Mutating a nanobody against a Clostridium DUF1292 domain-containing protein

Target sequence: MNHSEFITVYNDAGKKVELELIDVVKLGSDEYVIAGPKDSNEAYAYKAVKRSASEVEYMSIGAGAEFNRVLEKFNSQDH

Starting nanobody sequence: QVQLVETGGGLVQPGGSLKLSCAASGSTSSIRAIGWYRQAPGKQRELVATMNRRGYIFSEDSVKGRFTISRDNAKNTVYLQMNSLKPEDTAVYYCNAGVGTRGIIHYWGQGTQVTVSS

The site on the target combines a helix bearing F67, L71, E72, F74, N75 and S76, strands bearing I22, D23, I34 and Y44, a loop from N41 to A43, and the C-terminal tail. The binder engages it mainly through CDR2, which lays aromatic rings on the hydrophobic surface and pairs its backbone with the loop. CDR1, CDR3 and the framework add contacts around this patch. Both chains are numbered sequentially, without an antibody numbering scheme.

All structures and binding outcomes here are computed rather than measured. Each step mutates the current lead, which is initially the starting nanobody.

Step 1. The mutation is G to P at position 55, where the CDR2 glycine only grazes target N41. The predicted effect is reduced target engagement. Proline also just brushes N41, but neighboring binder R54 loses its salt bridge to target D23 and its contact with target F74. In this sequence, the more rigid backbone may displace the arginine.

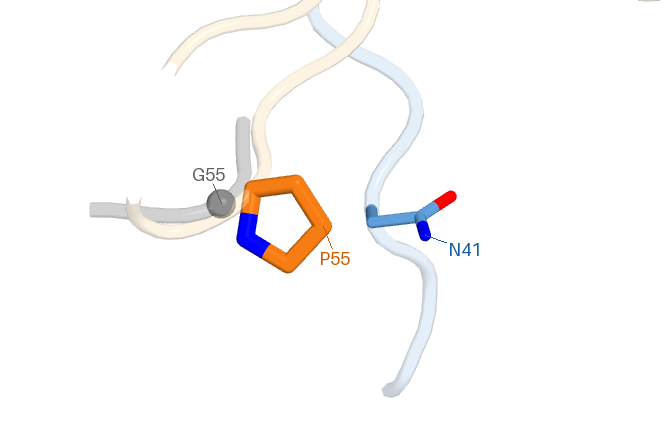
G to P at position 55 near target N41, with the old side chain in gray, the new one in orange and target residues in blue. Here and below, any dashes link polar atoms that lie close in one sampled model; only those that persist from model to model count as bonds in the text.

Step 2. Two CDR2 mutations enter together: N to T at position 52 and F to L at position 58. Binder N52 hydrogen-bonds to target N75, while F58 sits among target I34, A43, Y44, F67, L71 and F74. With both introduced, predicted binding is greatly weakened, and no reliable docking arrangement emerges. Threonine may be too short for the bond and leucine may underfill the patch, but their effects cannot be separated.

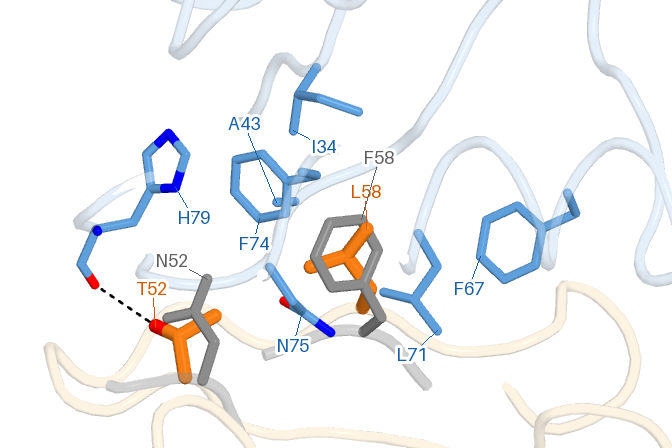
N to T at position 52 and F to L at position 58, with target residues including F67, L71, F74 and N75.

Step 3. The mutation is F to H at position 58, replacing the ring on that hydrophobic patch. It shifts predicted binding unfavorably. Histidine hydrogen-bonds to the backbone of target A43 and still meets F67 and L71, but loses I34, Y44 and F74. Binder L47 also leaves target F67. A new polar bond apparently cannot repay the lost nonpolar contact.

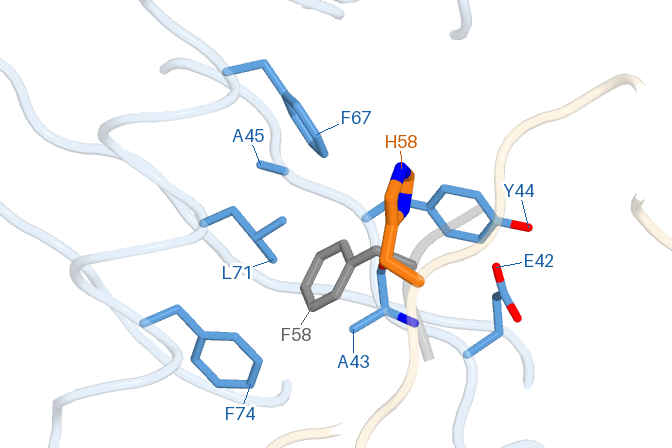
F to H at position 58, with target residues including A43, Y44, F67, L71 and F74.

Step 4. The mutation is N to Y at position 52, where the amide bonds to target N75. In its presence, modelled binding appears greatly diminished, and the binder cannot be placed with confidence. A bulky ring probably does not fit where the compact amide meets the helix.

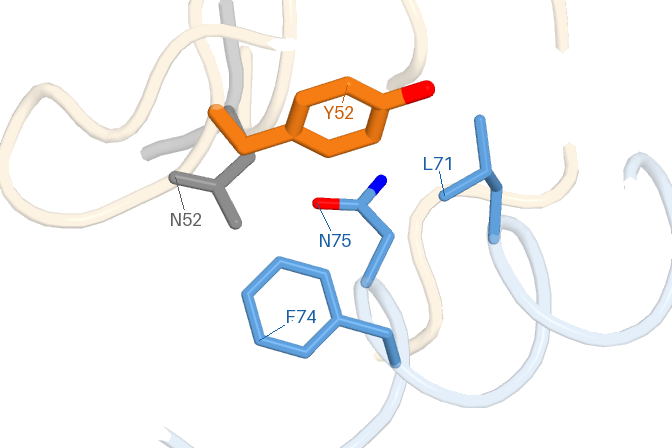
N to Y at position 52 beside target L71, F74 and N75.

Step 5. The mutation is R to L at position 32 in CDR1. The arginine forms a salt bridge with target D78 and a hydrogen bond to the backbone of S76. The modelled interface is plausibly more stable afterward, and this variant becomes the current lead. Leucine rests against target S76 and H79. Close nonpolar contact may serve as well as or better than a salt bridge here, since water competes for exposed charges.

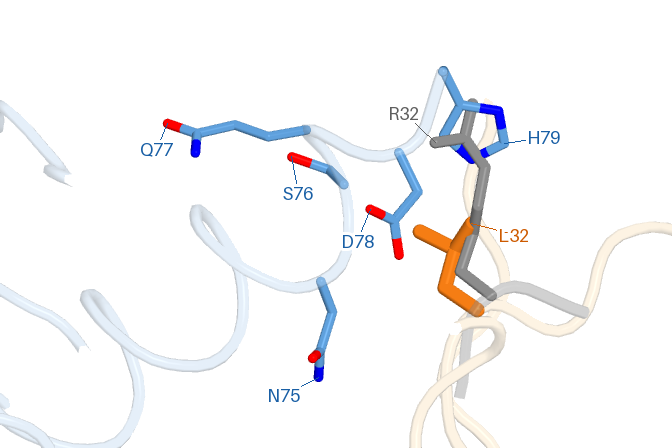
R to L at position 32 beside target S76, D78 and H79.

Step 6. The mutation is Y to L at position 56, whose CDR2 ring touches target I22, N41, A43 and F74. The predicted effect is a large drop in engagement. Leucine keeps only I22 and F74. Binder N52 switches its hydrogen bond from target N75 to D78, and binder R54 loses target D23. The broad ring seems to position the surrounding loop as well as cover the surface.

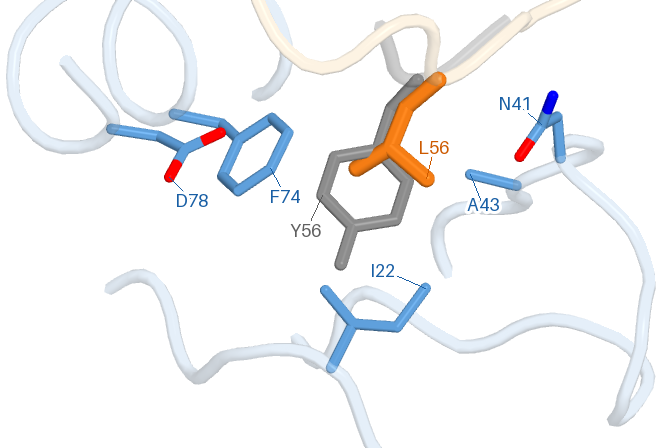
Y to L at position 56 among target I22, N41, A43 and F74.

Step 7. The mutations are Y to P at position 56 and I to T at position 57. The tyrosine spans the surface just described, while I57 touches target N41 and makes backbone hydrogen bonds with N41 and A43. When both are introduced, predicted binding is much weakened, with no dependable model of the complex. Proline removes the ring and may distort the adjacent backbone pairing, though the threonine's share is unknown.

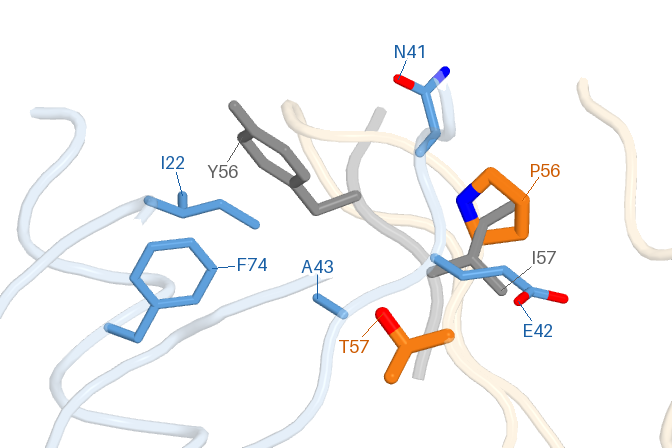
Y to P at position 56 and I to T at position 57, laid onto the earlier design's pose near target I22, N41, A43 and F74.

Step 8. The mutations are Y to Q at position 56 and F to I at position 58. Between them, the old rings cover the target from I22 and A43 across to F67, L71 and F74. The pair shifts predicted binding very unfavorably, leaving the binder's placement uncertain. Losing both aromatics probably strips away too much of the hydrophobic core.

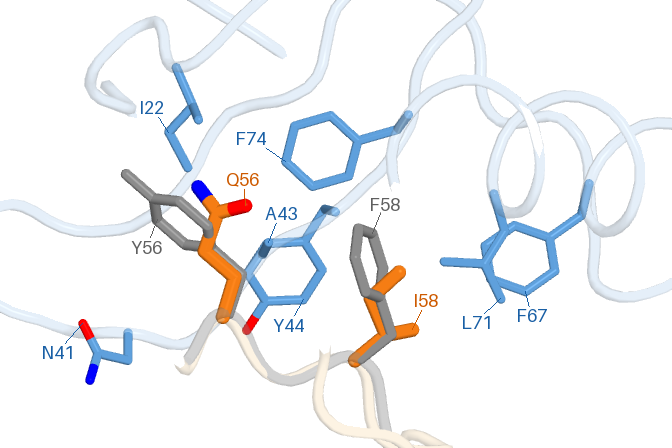
Y to Q at position 56 and F to I at position 58, laid onto the earlier design's pose near target I22, Y44, F67 and F74.

Step 9. The mutation is R to D at position 53 in CDR2, where the arginine makes only glancing contact with target D78 and H79. In its presence, computed binding appears enhanced, and the current lead now carries L32 and D53. The aspartate lies against target H79 and hydrogen-bonds to it, while binder H106 loses its bond to target E72. An acid near D78 might seem unsuitable, but the short side chain probably gives the histidine a better-placed partner.

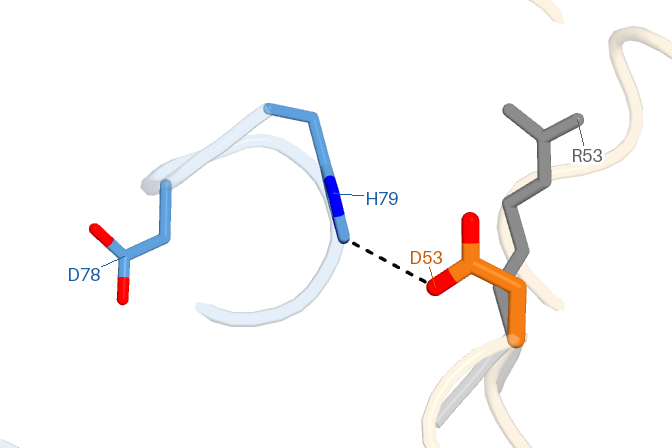
R to D at position 53 beside target D78 and H79.

Step 10. The mutation is A to T at position 33, a CDR1 residue nestled against target N75. The modelled interface is plausibly far less stable afterward. Threonine still touches N75, but binder L32 loses target S76, binder N52 sits less closely against N75, and the salt bridge from binder R54 to target D23 breaks. The branched side chain may push the helix away from its neighbors.

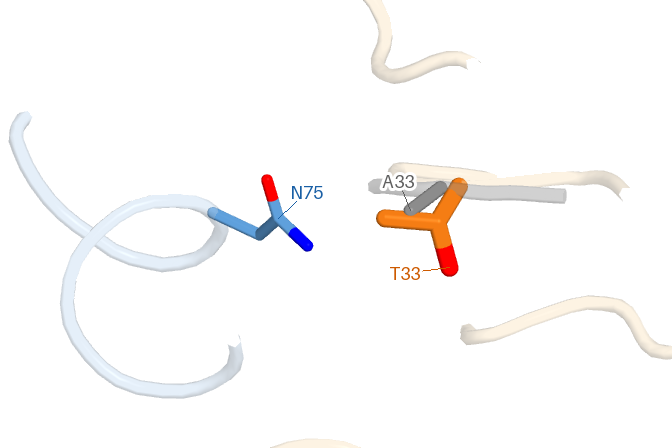
A to T at position 33 beside target N75.

Step 11. The mutation is R to S at position 54. This CDR2 arginine pairs with target D23, lies against F74 and hydrogen-bonds to the F74 backbone. Predicted engagement falls sharply. Serine instead touches and bonds to target H79, while binder D53 loses its own bond to H79 and binder A33 leaves target N75. Arginine's length and charge likely let it tie strand and helix together in a way serine cannot.

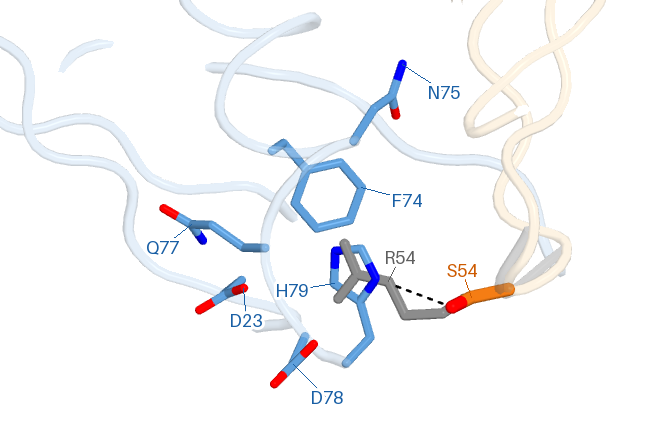
R to S at position 54, with target residues including D23, F74 and H79.

Step 12. The mutations are F to Y at position 58, on the hydrophobic patch, and I to G at position 104, a CDR3 residue touching target E72 and S76. When both are introduced, predicted binding is greatly weakened. Tyrosine retains only target Y44 and F67, glycine merely skims E72, and binder L47 loses F67. The added hydroxyl may suit the patch poorly, but the missing isoleucine could also be responsible.

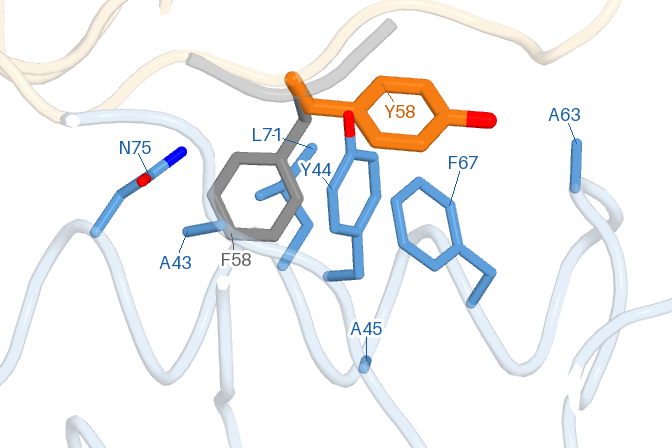
F to Y at position 58, with target residues including Y44, F67 and L71.

Step 13. The mutation is G to P at position 55, now alongside L32 and D53, with the glycine again grazing target N41. It leaves predicted binding about where it was, and the current lead stays. The proline backbone hydrogen-bonds to N41, and this time binder R54 keeps its contacts. The contrast with step 1 suggests that the cost of proline depends on the surrounding sequence.

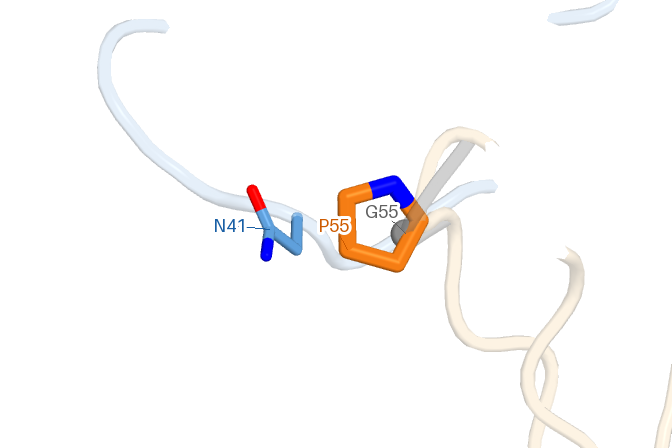
G to P at position 55 near target N41.

Step 14. The CDR3 mutations are G to Q at position 98 and R to D at position 102. Neither old residue makes a lasting contact with the target. In their presence, modelled binding appears enhanced, and both join the current lead. Q98 rests on target E72 and hydrogen-bonds to its backbone and to N75, while D102 only brushes target S76. Binder H106 regains its bond to E72, and binder I104 moves off that residue. The glutamine offers the more obvious explanation, but neither mutation is tested alone.

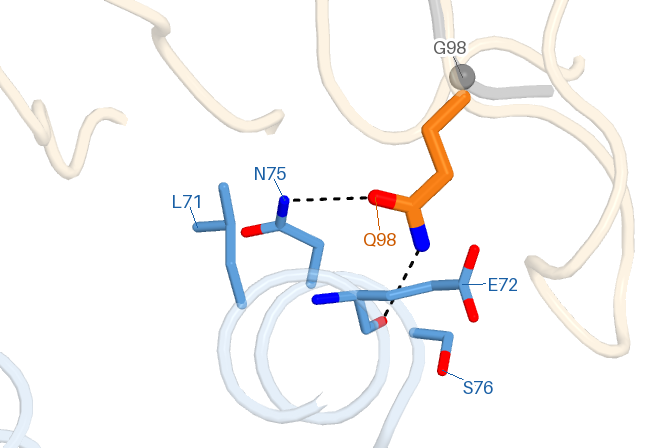
G to Q at position 98 beside target L71, E72, N75 and S76.

Step 15. The mutation is L to R at position 32, returning the starting residue where leucine touches target S76 and H79. The modelled interface is plausibly as stable as before, and leucine stays. Arginine contacts target S76 and bonds to the backbones of S76 and Q77, while binder R54 loses a salt bridge it has acquired with target D78. These changes may cancel, so leucine's earlier advantage seems to depend on context.

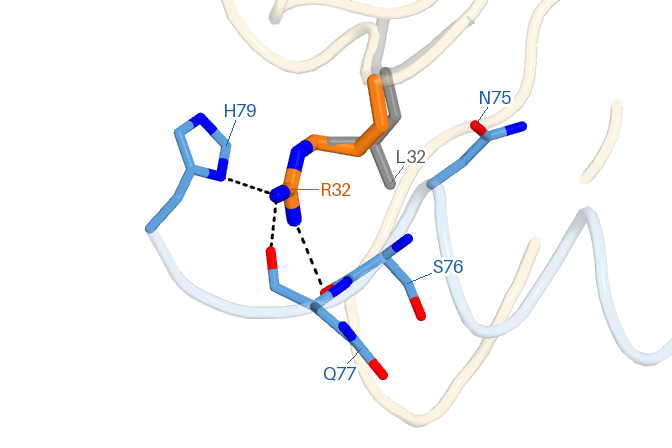
L to R at position 32 beside target S76, Q77 and H79.

Step 16. The mutation is T to F at position 50, a CDR2 residue touching target L71. The predicted effect is reduced engagement. Phenylalanine also touches L71, binder T101 gains contact with target S76 and H79, and binder I104 returns to target E72. These contacts do not explain the decline, though the larger ring may crowd the interface.

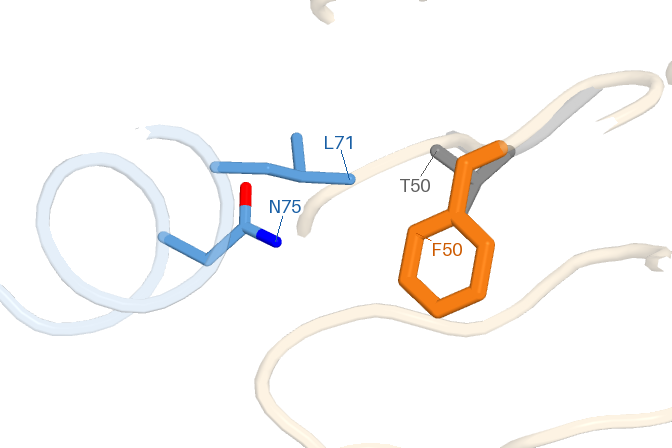
T to F at position 50 beside target L71 and N75.

Step 17. The mutation is G to T at position 103 in CDR3, where the glycine lightly touches target E72 and S76. When it is introduced, predicted binding is essentially unchanged, and glycine stays. Threonine makes no persistent target contact, and nearby residues adjust, with binder T101 reaching target H79 and binder I104 meeting E72. The position probably lies too far toward the edge to matter much.

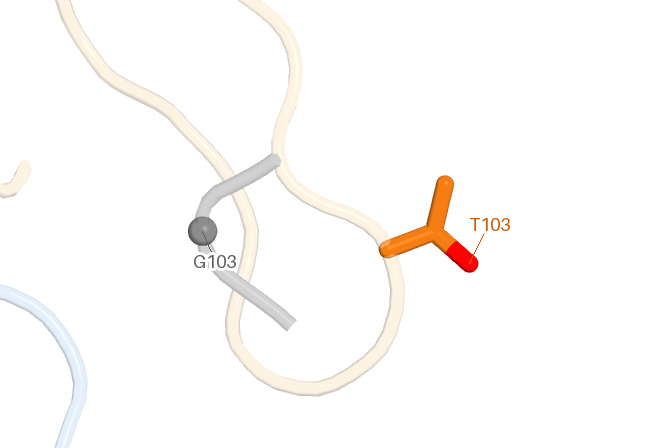
G to T at position 103, with the old binder laid onto the new pose and no target residue close enough to draw.

The best design overall is the lead from step 14, which differs from the start by L32, D53, Q98 and D102. Its interface is modelled with confidence, and it is predicted to bind far better than the starting nanobody.

Final nanobody sequence: QVQLVETGGGLVQPGGSLKLSCAASGSTSSILAIGWYRQAPGKQRELVATMNDRGYIFSEDSVKGRFTISRDNAKNTVYLQMNSLKPEDTAVYYCNAQVGTDGIIHYWGQGTQVTVSS

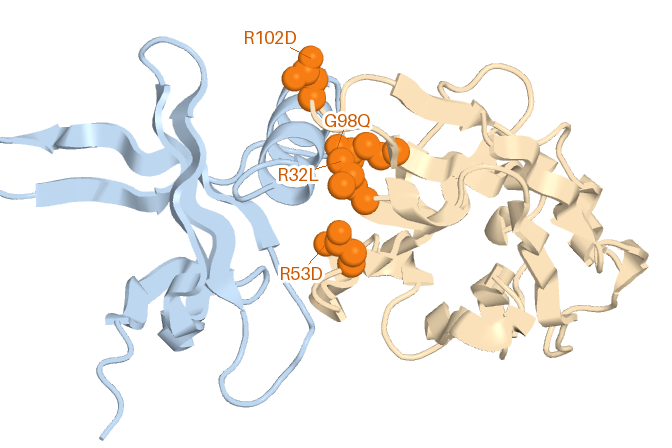
The whole final complex, with the target in pale blue, the binder in pale orange and the side chains that differ from the start as orange spheres.

Against this target, the predictions favor keeping the CDR2 core. Binder F58 supplies a nonpolar ring for the patch around target F67, L71 and F74, and binder Y56 a broad ring across target I22, A43 and F74. Between them, the I57 backbone pairs with the target loop. Binder R54 provides a long, positive side chain for target D23, and every variant that loses this salt bridge fares worse. Beside target N75, the models prefer a compact amide at position 52 and a small alanine at position 33.

The predicted gains lie around that core. The target's tail suits a short hydrogen-bond acceptor at position 53 and either leucine or, in the final context, arginine at position 32. Glutamine at position 98, introduced with D102, adds hydrogen bonds to the helix. The predictions argue against added bulk at positions 33, 50 and 52, against shortening R54, and against smaller or more polar replacements for the rings at positions 56 and 58.